The target is Prp, a ribosomal processing cysteine protease from Bacillota; the sequence shown may be a single domain of it. The site lay where a helical surface meets a neighbouring strand, and the binder was a nanobody.

Target sequence: MIKVQIKRNNKYITQIKIKGHAQFGEYGKDLVCAGVSAVATGICNTLAKKGFLEEKKCAIILKNGNIMIDVYENDEVMQVILETLVISLESFTEDYHQYIKITYEEE

Starting nanobody: QVQLVESGGGLVQVGGSLRLSCVVSGSDSRLVVMGWYRQAPGKRREMVADIFLFDNTEYAGSVKGRFTISRDNAKKTSYLQMNNVKPEDTGVYYCRLLQPGPYWGQGTQVTVSS

Co-folded model of the target and the binder:
């Protein structure tokens, strides 16, 4: 099961964690993992190419098959990019809730 | 502590090829965003190539089609393949690790001779 944790402070996103590296072999699980990986990769690369890593406004940490995006300094464009990731992941939960779960945390 | 060590620089003739390597030590996480930069005598350090997640790449216009950046996360190594080199490619080439990071290598000299 892929587990997503989304932290917000006063409506804006401060952290996204994506946990639970899928293994090959199980139908539906492989599909959700591939989709989550593709979306997460595209969003993380967009953050990097827009200069948010260079400006130290956010960081992207890949460890043990987990992705963590930390926000250090808010930016209006960055929030649109991060909300796009959240909306994309939420779309998977509608049809694949047994393979992906999203939790939300307010700070 | 994270260290970046470049190698493979040297003298190369115009139109020739050279391959640079950058070995990263001291990082427990995957190398997410890396790059190669260069500094010619009397000029500012400029981006040459960057590599992002899933090996997505970007190149400076002056090297596009001639240089290729790649990465091997198992070996914690970045490569810059330099083909069809020109005199303007002369300079000190620096490896950069932006995420995790930022960290810089000490540089390796590339000299293109006519």
């Amino acid at each position: 099961m892929i587990k997503v944790q989304i932290k917000r402070n006063n409506k804006y996103i401060t952290q996204i964690k994506i946990k639970g590296h899928a293994q090959f072999g199980e139908y539906g699980k492989d599909l959700v993992c591939a989709g989550v990986s593709a979306v997460a990769t595209g969003i993380c690369n967009t953050l990097a190419k827009k200069g948010f890593l260079e400006e130290k406004k956010c960081a992207i940490i890949l460890k043990n098959g987990n992705i963590m995006i930390d926000v250090y300094e808010n930016d209006e464009v960055m929030q649109v990019i991060l909300e796009t990731l959240v909306i994309s992941l939420e779309s998977f939960t509608e049809d694949y809730h047994q393979y992906i779960k999203i939790t939300y945390e307010e700070e | 502590q994270v260290q970046l060590v470049e190698s493979g620089g040297g003298l190369v003739q115009v139109g020739g090829s050279l391959r640079l390597s950058c070995v990263v030590s001291g990082s427990d996480s995957r190398l997410v965003v890396m790059g190669w930069y260069r500094q010619a005598p009397g000029k500012r350090r400029e981006m040459v190539a960057d590599i992002f997640l899933f090996d997505n790449t970007e190149y400076a216009g002056s090297v596009k089609g001639r240089f290729t950046i790649s990465r091997d996360n198992a070996k914690k190594t970045s490569y810059l393949q330099m083909n069809n080199v020109k005199p303007e490619d002369t300079g000190v080439y620096y490896c950069r690790l932006l995420q995790p990071g930022p960290y810089w290598g000490q540089g390796t000299q590339v000299t293109v001779s006519s």

Residues are numbered sequentially along each chain, without an antibody numbering scheme. None of these binders was made or assayed, so all structures and binding effects are predictions. Each step modified the baseline, the best design up to that point.

## Step 1: F52L

With F52L, the complex was predicted to be less stable. In CDR2, F52 had rested against target N45, A48 and K49, and the leucine variant could not be placed reliably. A broad ring may cover this helical surface better than a branched chain.

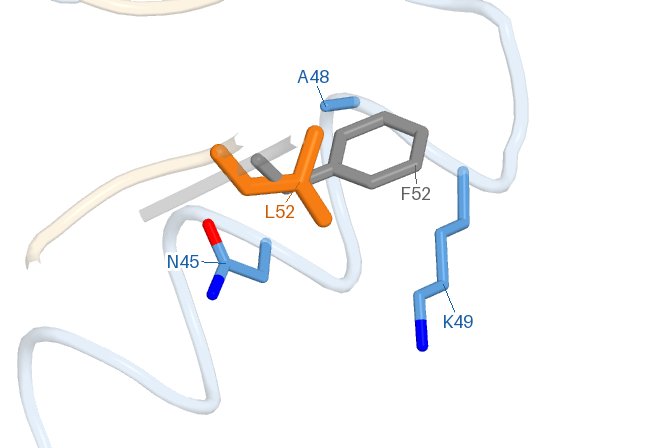
F52L beside target N45, A48 and K49, with the old side chain gray, the new one orange and target residues blue. Throughout, dashed lines are the polar contacts of just the one model drawn; some don't hold up in repeat predictions, and the text doesn't count them.

## Step 2: F52L/F54V

F52L/F54V versus the baseline: weaker predicted binding. This also removed the CDR2 ring that touched target T41, and the pose was again uncertain. Since F52L had already fallen short alone, the effect of V54 remained unclear.

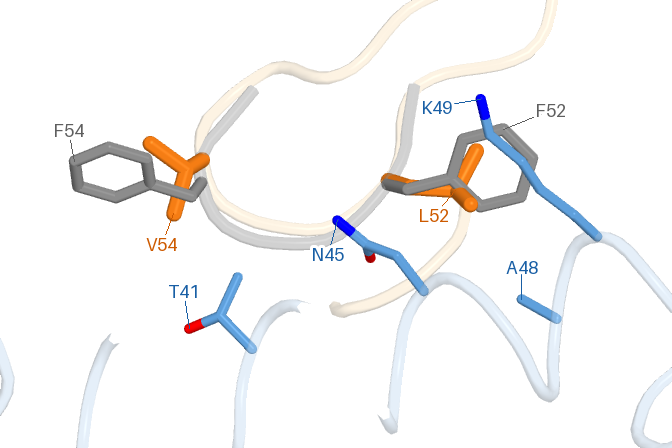
F52L/F54V with target T41, N45, A48 and K49.

## Step 3: L53T/N56T

The L53T/N56T variant was expected to bind far less tightly. Binder L53 had nestled among target T41, C44, N45 and L62, its backbone hydrogen-bonded to N45, while binder N56 hydrogen-bonded to target K49. No dependable pose emerged, and either substitution could have been responsible.

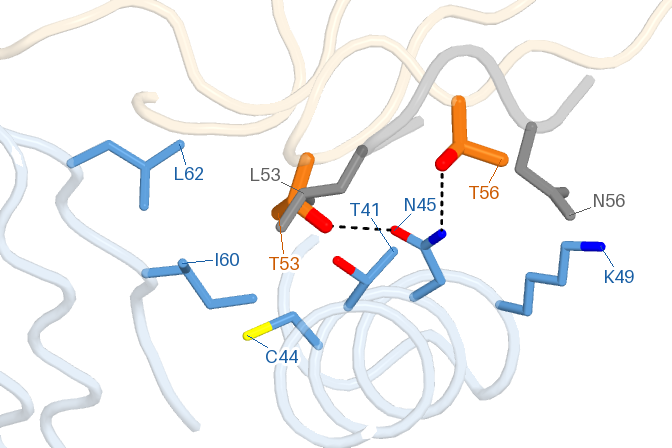
L53T/N56T with target T41, C44, N45, K49 and L62.

## Step 4: L53T/T57R

Given L53T/T57R, the modelled complex became much less stable. Binder T57 had no persistent target contact, and this variant's placement was also unreliable. Two large losses sharing L53T suggested that threonine is too small and polar for the leucine's niche, although it was never tried alone.

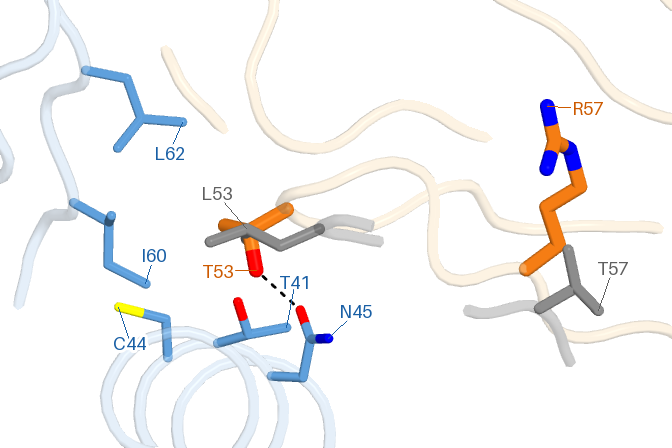
L53T/T57R with target T41, C44, N45 and L62.

## Step 5: F52Y

F52Y against the baseline: about equivalent in predicted affinity. Tyrosine covered target N45, A48 and K49 just as phenylalanine had. The ring seemed to be what counted, with the hydroxyl adding no evident benefit, and F52 stayed.

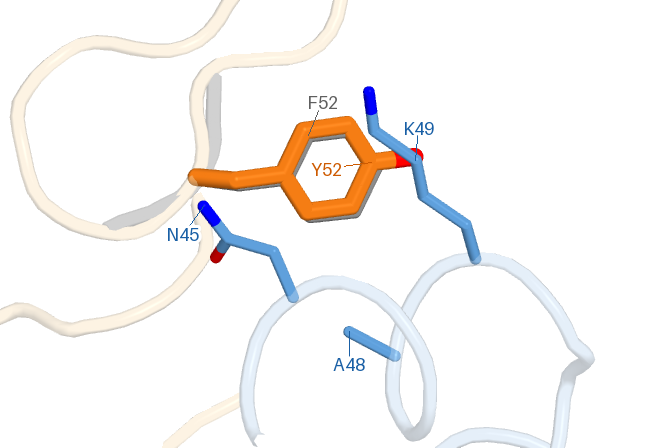
F52Y against target N45, A48 and K49.

## Step 6: F52I/F54L

The F52I/F54L variant was predicted to bind much more weakly. Aliphatic chains replaced both rings along the target helix from T41 to K49, leaving no trustworthy pose. This fitted an aromatic preference at binder position 52 without isolating position 54.

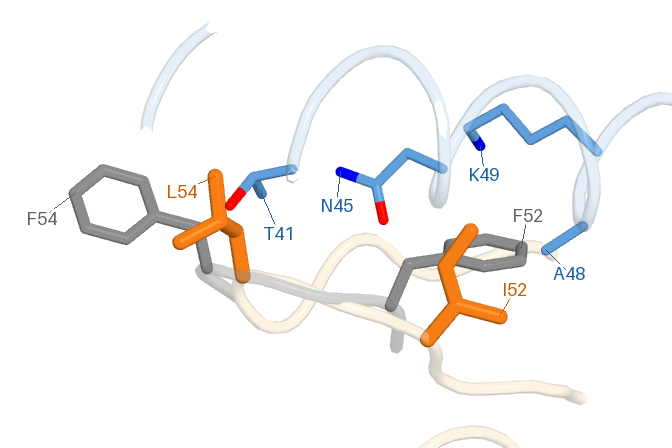
F52I/F54L with target T41, N45, A48 and K49.

## Step 7: P100E

Once the binder acquired P100E, the computed complex was far more stable, and this became the baseline. The CDR3 proline had made no lasting contact, whereas glutamate lay against target A59 and I61. Binder D28 reached target K63, and binder S29 and Q99 gained hydrogen bonds to the backbones of target L62 and I60, respectively. Binder L53 lost target C44, and Q99 lost its packing against target L53 and A59.

Glutamate formed no salt bridge, so the gain may have come from removing proline's constraint and letting CDR3 settle along the strand.

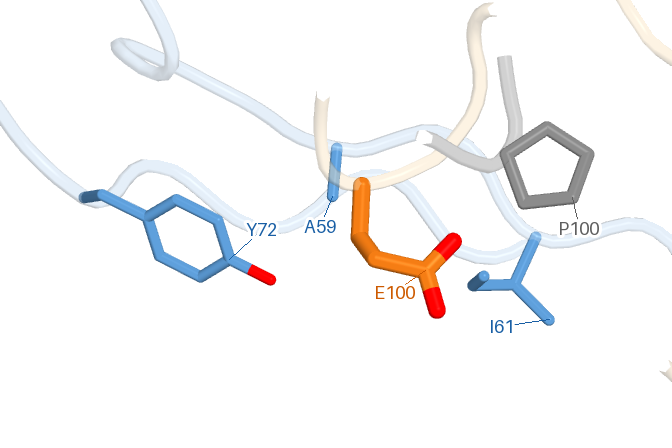
P100E near target A59, I61 and Y72, with the old binder laid onto the new pose.

## Step 8: V32I/E100P

V32I/E100P relative to the baseline: far weaker in the prediction. V32 in CDR1 had touched target I60 and L62, and E100 had touched A59 and I61; now the pose was uncertain. Restoring proline could plausibly explain the loss, though the larger isoleucine may have contributed.

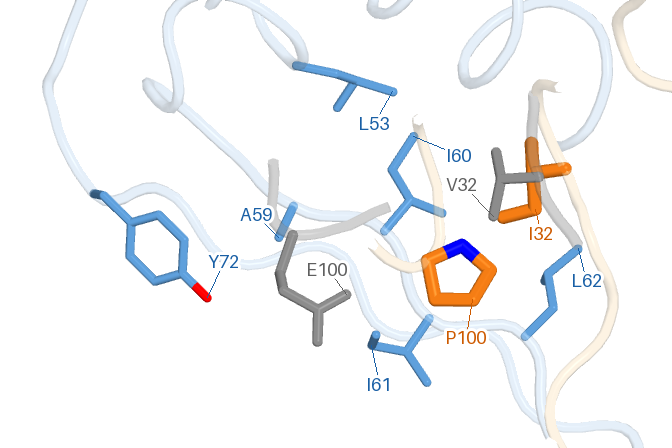
V32I/E100P with target A59, I60, I61 and L62.

## Step 9: G101P

The G101P variant was expected to bind much less tightly. Glycine had only grazed target L53 and K56, and proline made no consistent contact. Although binder L53 gained packing against target N45, the strand hydrogen bonds from S29 and Q99 disappeared, as did E100's contact with target I61. Proline probably forced CDR3 out of its favorable shape.

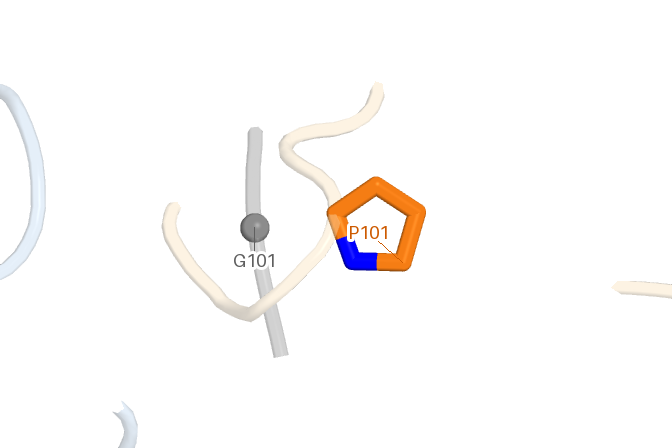
G101P, with the old binder laid onto the new pose and no target residue close enough to draw.

## Step 10: Q99G

With Q99G, the complex was predicted to be more stable, and the substitution was carried forward. Glycine kept glutamine's backbone hydrogen bond to target I60, and binder E100 now paired with that backbone too. Binder R30 gained packing against target F24, and binder L53 against N45. Shedding the side chain may have eased main-chain pairing with the strand.

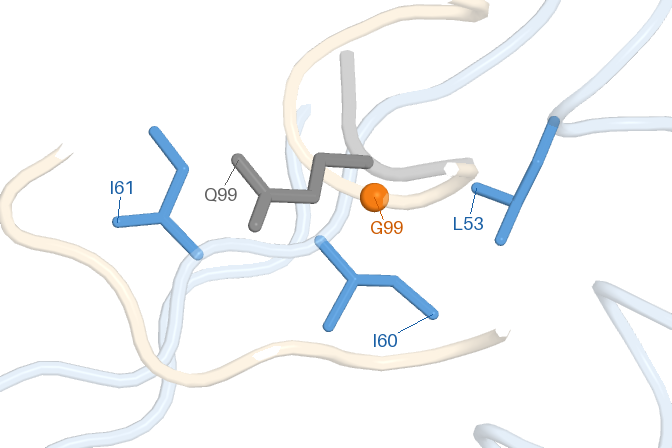
Q99G beside target L53, I60 and I61.

## Step 11: S29W/G99W

S29W/G99W versus the baseline: much weaker modelled binding. W29 touched target K63 but gave up serine's hydrogen bond to the L62 backbone. W99 kept the bond to target I60 and leaned on I61, while binder E100 lost both of those partners and shifted to A59. Despite a new backbone bond from binder G101 to target L53, the added bulk seemed to disturb the strand pairing; neither tryptophan could be singled out.

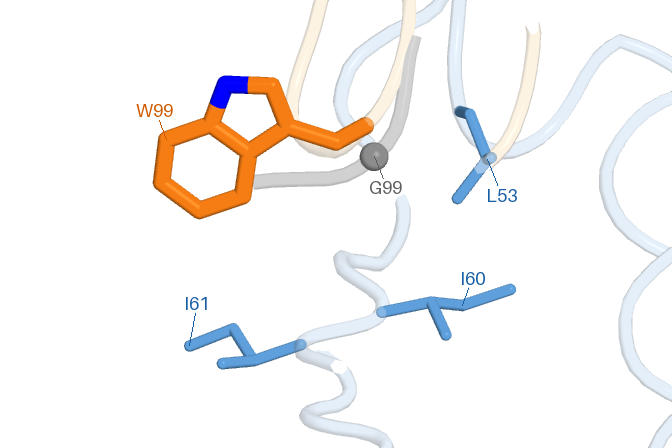
G99W with target L53, I60 and I61.

## Step 12: V32W/N56E

The V32W/N56E variant was predicted to bind far less tightly. W32 extended valine's contacts with target I60 and L62 to C44, A48 and L53, and hydrogen-bonded to the I60 backbone. E56 turned the hydrogen bond with target K49 into a salt bridge. However, binder S29 and E100 lost their strand hydrogen bonds, and R30 left target F24. Tryptophan may have crowded the interface, but its effect was not separated from glutamate's.

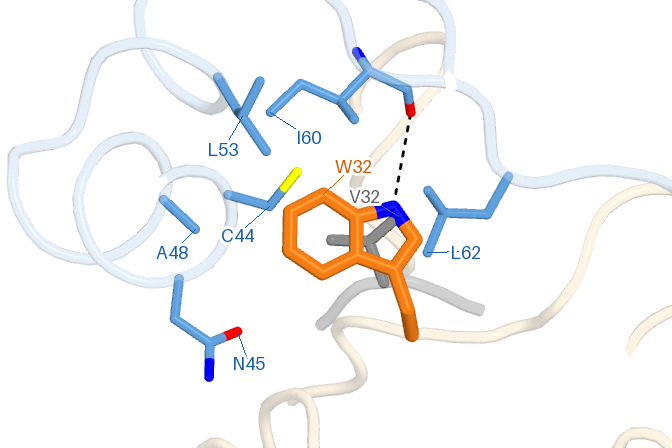
V32W among target C44, A48, L53, I60 and L62.

## Step 13: R30I

Given R30I, the computed complex was about as stable as before, and R30 stayed. Isoleucine lost arginine's packing and hydrogen bond with target F24 but retained both packing and backbone pairing with L62. Binder E58 also gained packing against target K49. The F24 contact therefore looked dispensable.

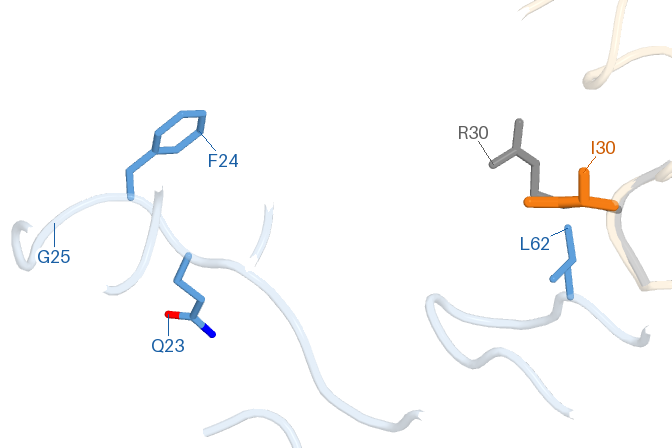
R30I near target Q23, F24, G25 and L62.

## Step 14: V33A/G99Q

V33A/G99Q against the baseline: far weaker predicted binding. Binder position 33 only brushed target A48, before and after. With glutamine restored, both positions 99 and 100 lost their backbone bonds to target I60, and binder R30 left F24. This agreed with the earlier preference for glycine, though V33A may have deepened the loss.

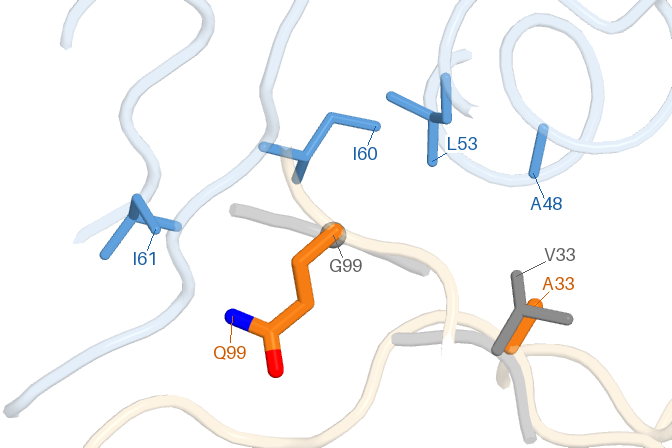
V33A/G99Q with target A48, L53, I60 and I61.

## Step 15: L31P/N56I

The L31P/N56I variant was expected to bind more tightly and became the baseline. L31 had lacked a stable contact, and proline just skimmed target L62. I56 gave up the hydrogen bond to target K49, only lightly touching it and N45. Binder R30 lost target F24, while V32 gained C44 and L53. Proline may have shaped CDR1 to seat V32 more deeply, but neither substitution could be credited alone.

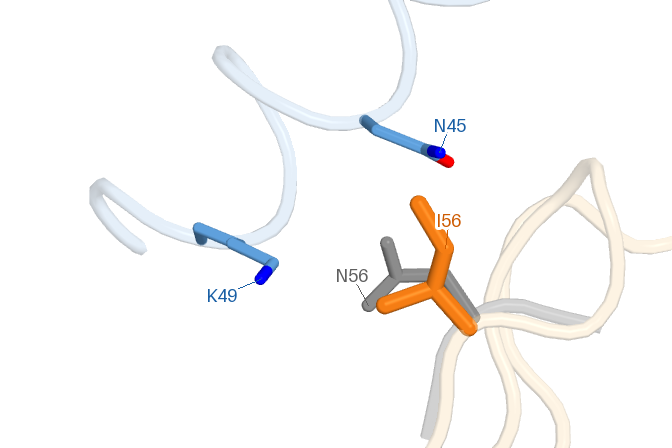
N56I beside target N45 and K49.

## Step 16: L98H

With L98H, the modelled complex was less stable. Histidine kept this CDR3 leucine's contacts with target L53 and E54 and added a hydrogen bond to E54. The contacts did not explain the loss; partly burying a polar ring may have cost more than the bond returned.

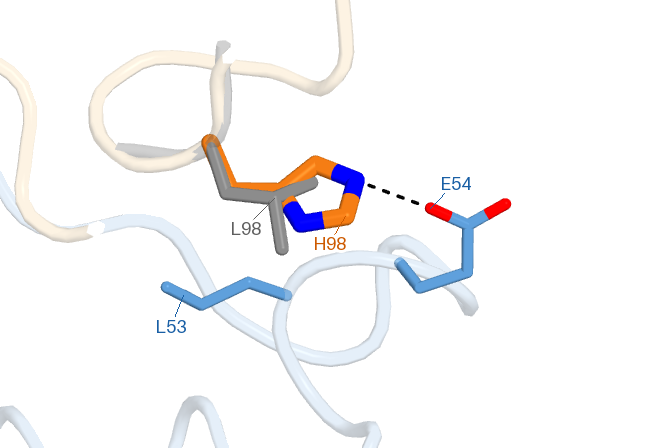
L98H against target L53 and E54.

## Step 17: V32S

V32S relative to the baseline: weaker in the prediction. Valine had filled the hydrophobic patch of target C44, L53, I60 and L62, whereas serine scarcely reached I60 and L62. Binder L53 also lost target L62, and E100 lost I61. A small polar residue probably left the patch underfilled.

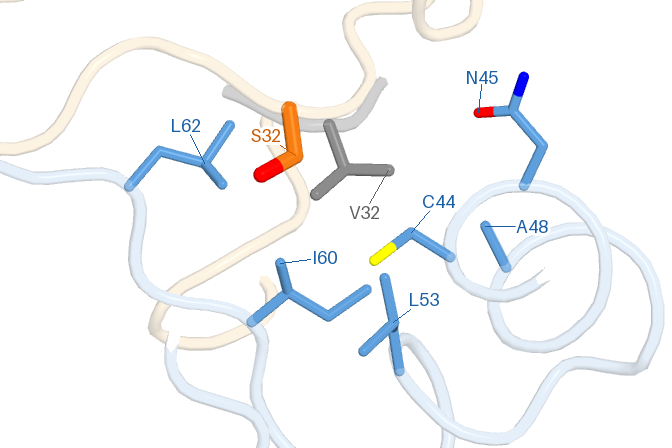
V32S facing target C44, L53, I60 and L62.

## Step 18: V32I/L98F

The V32I/L98F variant was predicted to bind less tightly. I32 kept valine's partners, target C44, L53, I60 and L62, and F98 kept leucine's, target L53 and E54. The contacts offered no explanation, though either larger side chain may have fitted less comfortably.

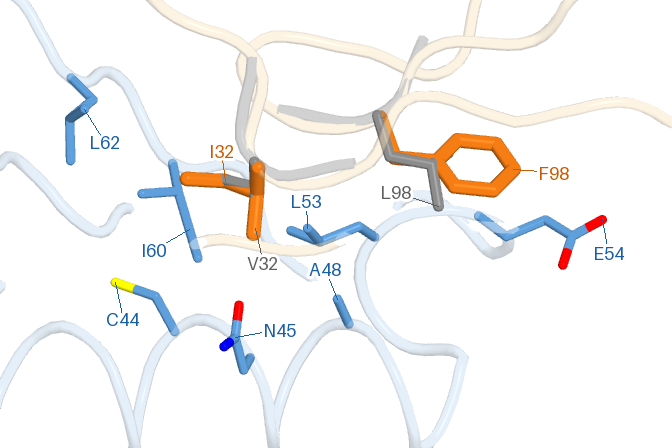
V32I/L98F with target C44, L53, E54, I60 and L62.

## What the target wants

The best design came from step 15 and carried L31P/N56I/Q99G/P100E. It had a confidently modelled interface and far stronger predicted binding than the starting nanobody.

Final nanobody: QVQLVESGGGLVQVGGSLRLSCVVSGSDSRPVVMGWYRQAPGKRREMVADIFLFDITEYAGSVKGRFTISRDNAKKTSYLQMNNVKPEDTGVYYCRLLGEGPYWGQGTQVTVSS

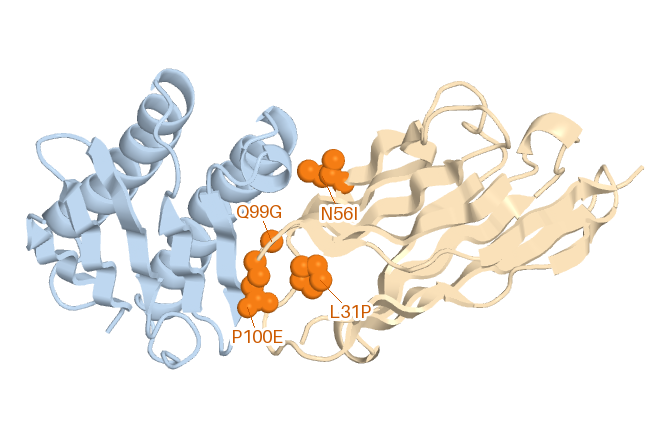
The whole final complex, target pale blue and binder pale orange, with side chains that differ from the start as orange spheres.

The predictions favored hydrogen bonding to the target strand's backbone: binder S29 and R30 at L62, and G99 and E100 at I60. They favored glycine at binder positions 99 and 101 and glutamate over proline at 100, while position 30 accepted isoleucine as well as arginine.

Between strand and helices, the models preferred medium-sized hydrophobic side chains: binder V32 against target C44, L53, I60 and L62, binder L53 against T41, N45 and L62, and binder L98 against L53 and E54. Binder position 52 suited an aromatic ring over target N45, A48 and K49. Binder F54 covered target A38 and T41, and salt bridges joined binder E58 to target K49 and binder R96 to target E54, though these were never tested individually. P31 and I56 were supported only as a pair.

The predictions argued against proline at binder positions 100 and 101, polar replacements at 32, 98 and probably 53, and added bulk that gains contacts at the expense of the strand pairing.